# A helical minibinder against a TetR family regulator

The starting design is a 71-residue minibinder that lays its second and third helices against a TetR family transcriptional regulator from Bacillales.

Target sequence: MDKIDRRILKSRQAIQLTFLQMLVTDGFDEITVKHIAETANISRKTFYLHYLDKYDLLDKIVDDHIAQLREICDQKQDKGIIEGSILWFAYFEEHKSFFAALFKSQGASSFRKKLLSFTMWEINKKLNEDSHPIIDRHIFLKFLGTATMGVLESYVLEEVDSDIETVAKQVVQLYEKHI

Starting design: SKRDVLRAVKEAQEAEIRERFGGDAGEALSVLNEEFADAMDMAEEEDLEELLERLDEQFEALMRRFDELLQ

Predicted structure:
């Protein structure tokens, strides 16, 4: 990796670290490109070499989270549905302040569709083809995925008192009543 | 001047946002205002053509984002 590549990587890392700190401290809606650049000690022109705006920056960070979560889920795909649920929720516990800040933000809400789509994909991998032959499969996946996202949001925002293992297990118990 | 051109482009894009999103335009207008404030602040340092090209890309991304959010 030549000197220019190391400088580009350093700038991108500085932008992401600064953004994550501001996200937790100030919230997404209060962040500006000018403030990111000033705090990261770079020019705004350098920011624009990497990202179109703060929404593009967020999208790329969210995509990285989904890729990491997908890798974890793929490595453990032979585990039962309860353990899979625990791993899924544990990822968000590990990054709780980040996802809490996103759930609280109006301007950051695009991540919800990305995460819902991923969640539906993971649920679909666990369902037998004959789980509910009368109910349209897409409607069923949308129902389970949306409900799971609602529970996740409440957990991350500390609106439920149960620990993560209890929440993950009870989500699976609710799935079993509808499978 | 650069400032006058930027103001005119902003007003045209505001009108397009209002036409597209109507009563739901508020957040999109807030994003547009932030992007033009940044461009106005950078006008002394950056060529007008570069500013307008970036603002156009930002506008296209903004319109796609709010189309998806409001569907």
């Amino acid at each position: 990796m030549d000197k220019i590549d190391r400088r580009i990587l350093k700038s991108r890392q500085a932008i992401q670290l600064t953004f994550l700190q501001m996200l937790v401290t100030d919230g997404f809606d209060e962040i500006t490109v000018k403030h990111i650049a000033e705090t990261a000690n770079i020019s705004r022109k350098t920011f624009y070499l990497h990202y179109l705006d703060k929404y593009d920056l967020l999208d790329k960070i969210v995509d990285d989270h989904i890729a990491q979560l997908r890798e974890i889920c793929d490595q453990k795909q032979d585990k039962g549905i309860i353990e899979g649920s625990i791993l899924w929720f544990a990822y968000f516990e590990e990054h709780k302040s980040f996802f809490a800040a996103l759930f609280k933000s109006q301007g950051a809400s695009s991540f919800r569709k990305k995460l819902l789509s991923f969640t539906m994909w993971e649920i679909n991998k666990k369902l037998n083809e004959d789980s509910h032959p009368i109910i349209d499969r897409h409607i069923f996946l949308k129902f389970l995925g949306t409900a799971t996202m609602g529970v996740l949001e409440s957990y991350v925002l500390e609106e439920v008192d149960s620990d993560i293992e209890t929440v993950a297990k009870q989500v699976v118990q609710l799935y079993e009543k509808h499978i | 001047s650069k400032r006058d051109v930027l103001r005119a482009v902003k007003e045209a894009q505001e009108a397009e946002i209002r036409e597209r999103f109507g009563g739901d335009a508020g957040e999109a207008l807030s994003v547009l205002n932030e992007e033009f404030a940044d461009a106005m602040d950078m006008a002394e340092e950056e060529d007008l053509e570069e500013l307008l090209e970036r603002l156009d890309e930002q506008f296209e991304a903004l319109m796609r984002r709010f189309d998806e959010l409001l569907q």

On binder helix 2, Asp38 and Asp41 form salt bridges with target Arg44, Val31 rests against target Tyr55, and Glu35 lies near target Asp53. On helix 3, Glu50 pairs with target Lys45, while Arg54, Gln58 and Arg65 meet target Tyr48, Leu52 and Tyr55, respectively.

All structures and binding effects described here are predictions, not measurements. Each variant is made from the reference, the best design so far, and compared with it.

## The helical face against target Tyr48, Leu52 and Tyr55

What does E27V + D38F do on helix 2?

Result: Computed binding goes down sharply, and the starting design remains the reference. Binder Glu27 only grazes target Gln106 and Gly107, whereas Asp38 pairs with target Arg44 and hydrogen-bonds to target Tyr48. The variant cannot be placed reliably on the target. Losing the aspartate is the likelier cause, though the substitutions are not separated.

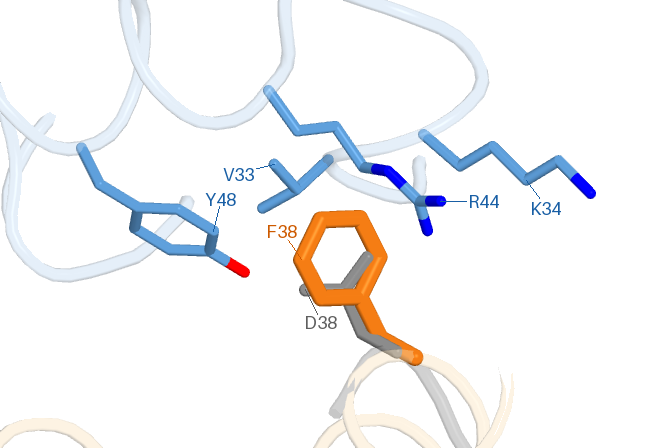
D38F laid onto the reference pose, with the old side chain gray, the new one orange, and target Val33, Lys34, Arg44 and Tyr48 blue. Dashes in these pictures mark polar contacts in a single prediction; the discussion ignores those that don't recur across predictions.

How does E57R, a charge reversal on helix 3, fare?

Result: This variant is a better predicted binder and becomes the reference. Both side chains lie against target Leu52, so the contacts do not explain the gain. A positive charge may better suit a stretch of the target that includes Asp53 and Asp56.

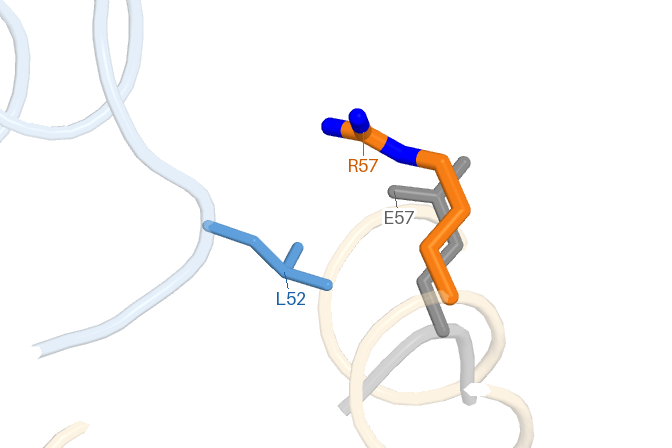
E57R beside target Leu52.

What happens with V31Y + A61W, which puts an aromatic ring on each contacting helix?

Result: The variant scores far below the reference and is dropped. Binder Val31 sits against target Tyr55, and Ala61 just reaches target Leu52. With both enlarged, no dependable binding pose emerges. Crowding is plausible, but either substitution could be responsible.

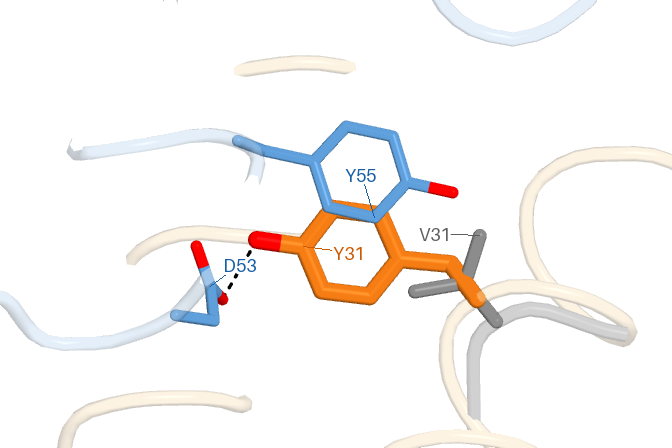
V31Y with target Asp53 and Tyr55.

Does A25S, on helix 2, make a difference?

Result: Computed binding is essentially unchanged, so Ala25 stays. Neither side chain makes lasting contact with the target, which presumably leaves the added hydroxyl nothing to contribute.

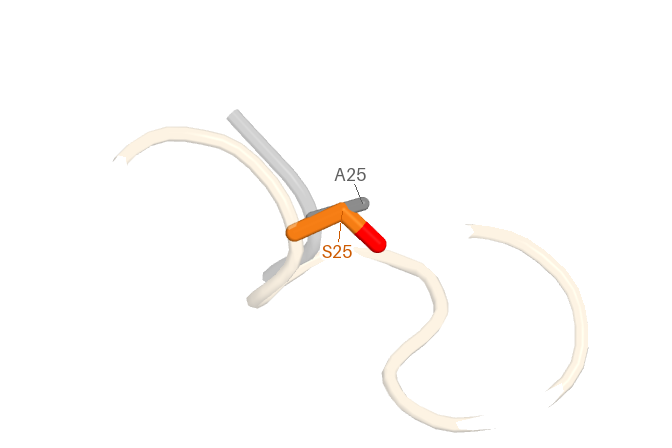
A25S, with no target residue close enough to draw.

What follows from shortening side chains on helix 3 with R54T + E68D?

Result: The pair underperforms in silico and is not kept. Binder Arg54 lies against target Tyr48, which threonine hardly reaches. Position 68 keeps its backbone hydrogen bond to target Lys113, and binder Glu46 gains a salt bridge with target Lys45. Reduced packing at position 54 is the more apparent cost, although it is not isolated.

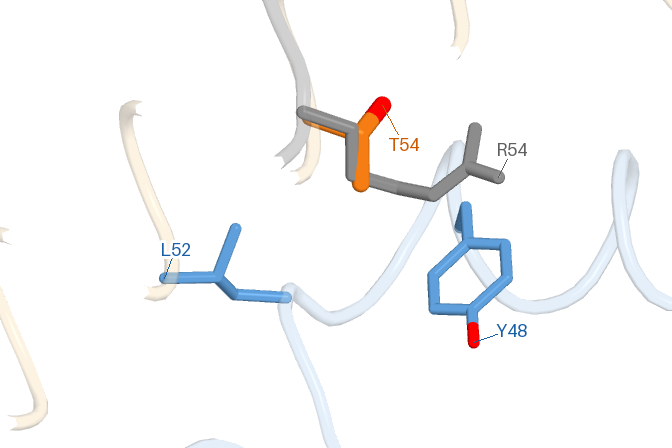
R54T with target Tyr48 and Leu52.

## Helix 2 and the target's charged side chains

How does D38M fare on its own?

Result: The variant is expected to be a much weaker binder, and Asp38 stays. No reliable pose is found. Methionine is flexible but cannot reproduce the salt bridge to target Arg44 and is a poor hydrogen-bond partner for target Tyr48, suggesting that this site needs the carboxylate.

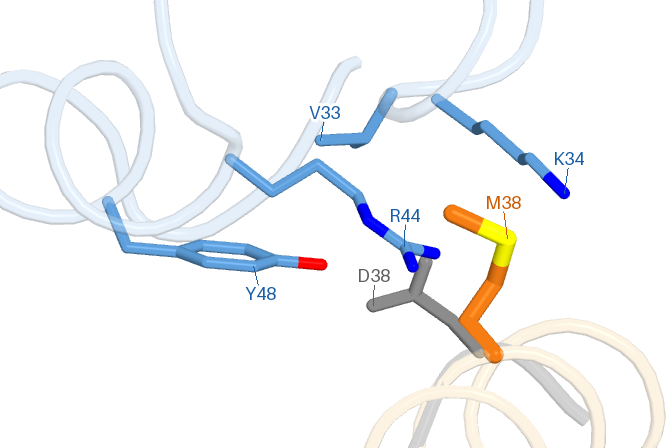
D38M laid onto the reference pose, with target Val33, Lys34, Arg44 and Tyr48.

What about D41S, one helical turn along?

Result: Computed binding goes down, so the reference stands. Binder Asp41 forms salt bridges with target Lys34 and Arg44, whereas serine offers only a hydrogen bond to Arg44. A neutral hydroxyl appears to be an incomplete replacement for an acid at this basic patch.

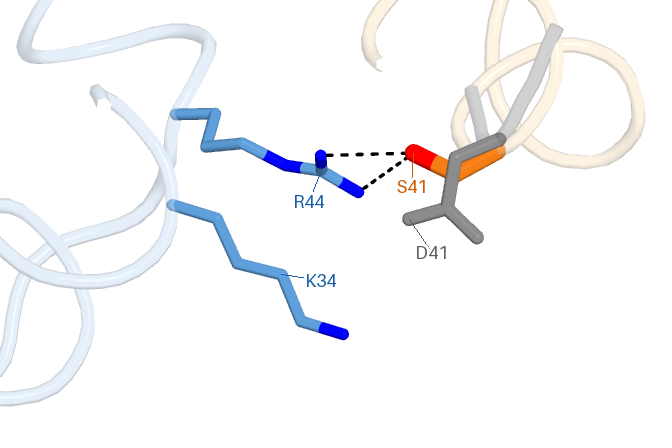
D41S with target Lys34 and Arg44.

Does moving a side-chain branch with L29I matter?

Result: The variant scores about level with the reference and is not adopted. Position 29 belongs to helix 2, but neither isomer engages the target consistently.

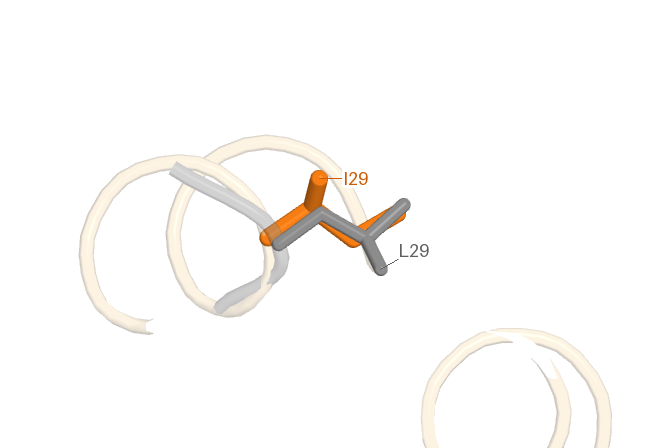
L29I, with no target residue near enough to show.

What is the effect of E34R + R57K?

Result: Predicted binding hardly moves, and neither substitution is kept. On helix 2, binder Glu34 forms a salt bridge with target Lys54, and arginine puts a like charge there instead. Binder Lys57 preserves the contact with target Leu52. The salt bridge may be dispensable, or the substitutions may offset each other.

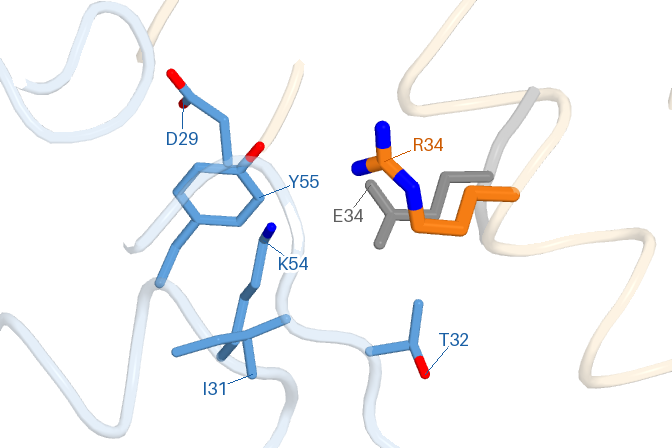
E34R with target Asp29, Ile31, Thr32, Lys54 and Tyr55.

How does the design respond to E35K + E53A, which removes an acid from each contacting helix?

Result: The variant outperforms the reference in silico and replaces it, carrying both substitutions forward. Binder Glu35 holds a negative charge near target Asp53, while lysine lies against that aspartate and forms a salt bridge. Binder position 53 has no persistent target contact either way. Relief of repulsion at position 35 is the likely explanation, but E53A may also contribute.

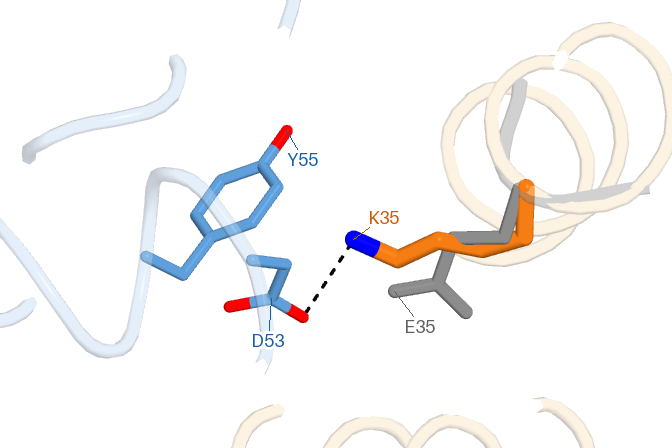
E35K with target Asp53 and Tyr55.

## The patch around target Tyr48 and Asp53

What does an aromatic ring on helix 3, R54F, do?

Result: This is a far poorer predicted binder, so Arg54 stays. Although phenylalanine might seem a natural partner for target Tyr48, the variant has no trustworthy pose. Together with the threonine variant, this suggests that the site favors arginine's reach, flexibility or charge.

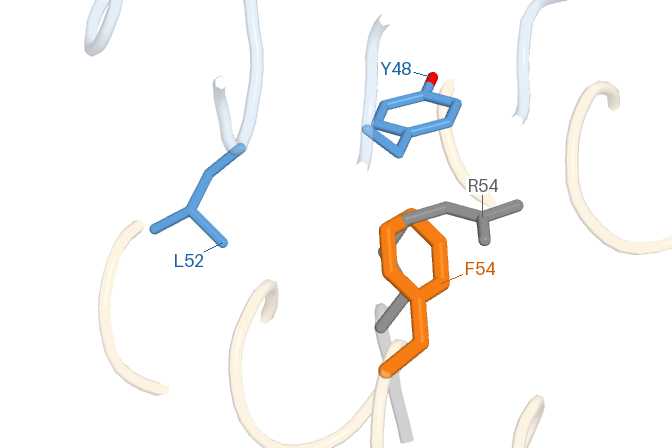
R54F with target Tyr48 and Leu52.

How does K35H, on helix 2, compare?

Result: Computed binding goes up, and this variant becomes the reference. Histidine stays against target Asp53, with a hydrogen bond replacing the salt bridge. Elsewhere, binder Glu34 settles against target Tyr55, Arg65 pairs with target Asp59, and Leu69 meets target Lys113, while Met42 loses contact with target Tyr48. A compact hydrogen-bonding partner may seat the helices better than a long cation does.

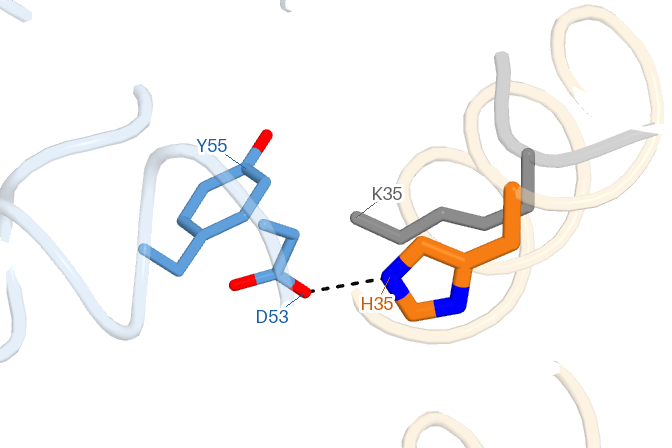
K35H with target Asp53 and Tyr55.

## Helix 3 and the edge near target Lys113

What happens when D38S + L69Y alters both helix 2 and the tip of helix 3?

Result: The variant scores far below the reference and is set aside. Binder Ser38 keeps the hydrogen bond to target Tyr48 but loses the salt bridge with target Arg44. Binder Tyr69 trades packing against target Ser110 and Lys113 for packing and a hydrogen bond at target Ser109, retaining the backbone hydrogen bond to Lys113. Added packing by binder Asp41 and Met42 does not rescue the design. The missing charge fits the other position 38 variants, though tyrosine may share the blame.

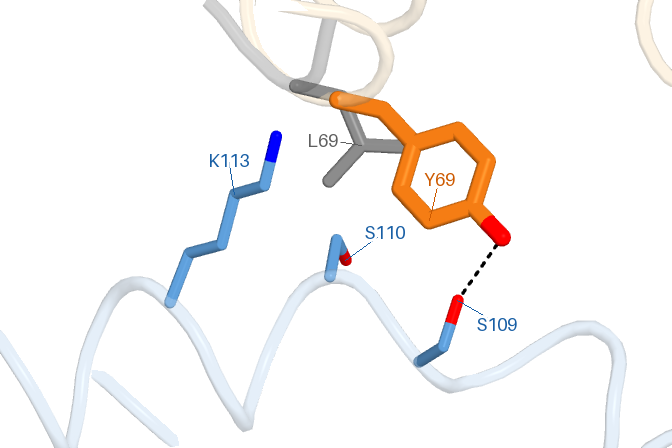
L69Y with target Ser109, Ser110 and Lys113.

Does R64K, an exchange of basic residues on helix 3, change anything?

Result: The variant performs much like the reference in silico and is not kept. Neither residue has a stable target contact. Binder Leu69 loses its packing against target Lys113 at no evident cost.

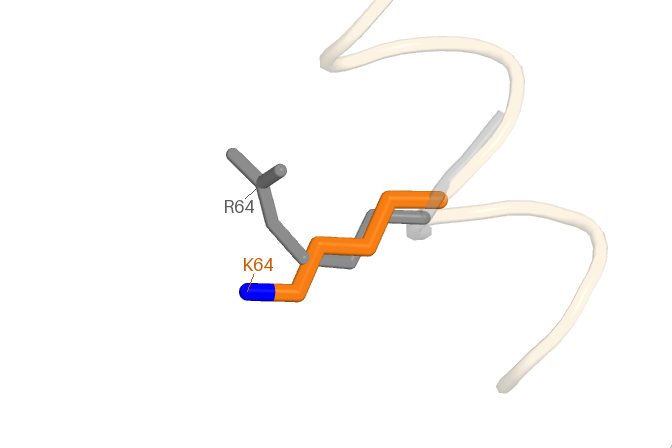
R64K, with no target residue within drawing range.

What does removing a methyl group with A61G do?

Result: Computed binding holds steady, and Ala61 stays. Alanine and glycine both merely brush target Leu52, so the methyl group seems to add little to the interface.

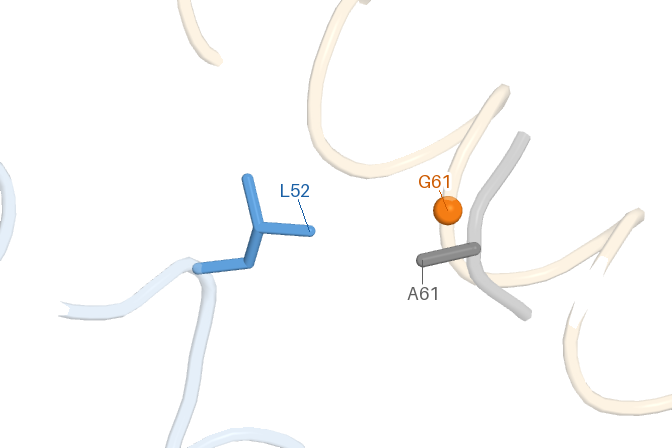
A61G beside target Leu52.

How does L69E, an acid at the tip of helix 3, fare?

Result: The variant is expected to bind about as well as the reference, which stands. Glutamate gives up leucine's packing and backbone hydrogen bond and only skims target Ser109 and Lys113. Binder Arg65 also loses its salt bridge with target Asp59. These edge contacts appear to carry little weight.

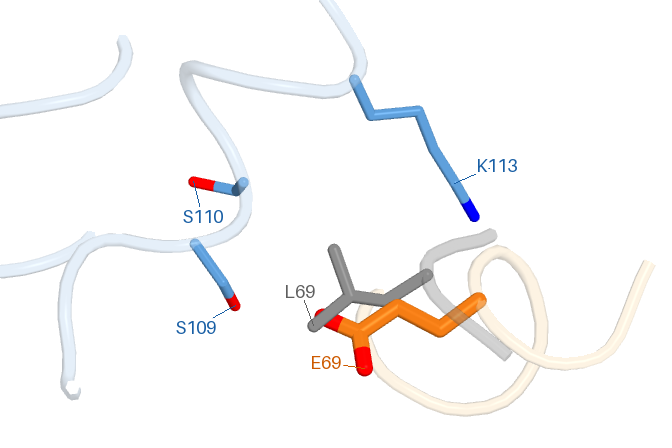
L69E with target Ser109, Ser110 and Lys113.

## What this target wants from a binder

The best design is the K35H variant, which differs from the start by E35H + E53A + E57R. It is a far better predicted binder than the starting design, and its interface is modelled with confidence.

Final design: SKRDVLRAVKEAQEAEIRERFGGDAGEALSVLNEHFADAMDMAEEEDLEELLARLDRQFEALMRRFDELLQ

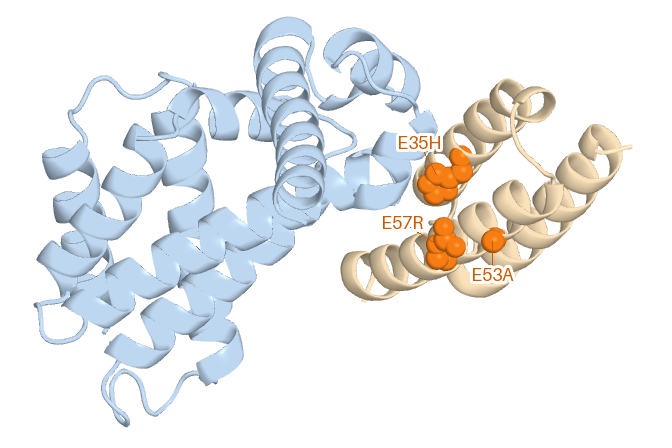
The final complex, with the target pale blue, the binder pale orange, and side chains that differ from the start as orange spheres.

The predictions favor aspartates at binder positions 38 and 41, facing the target's basic patch of Arg44 and Lys34. Every variant lacking Asp38 scores far below its reference. Opposite target Asp53, they favor histidine at position 35 over lysine, with glutamate apparently the least suitable.

On helix 3, they favor arginine at position 54 against target Tyr48, and arginine over glutamate at position 57, although Arg57 is not among the final design's main contacts. Binder Val31, Glu50 and Gln58 keep their contacts with target Tyr55, Lys45 and Leu52, respectively, but none is tested alone.

The predictions argue against neutralizing positions 38 or 41, putting phenylalanine and probably threonine at 54, or placing large aromatics at 31 and 61 together. Conservative substitutions at 25, 29 and 64, glycine at 61 and glutamate at 69 are tolerated without a computed gain.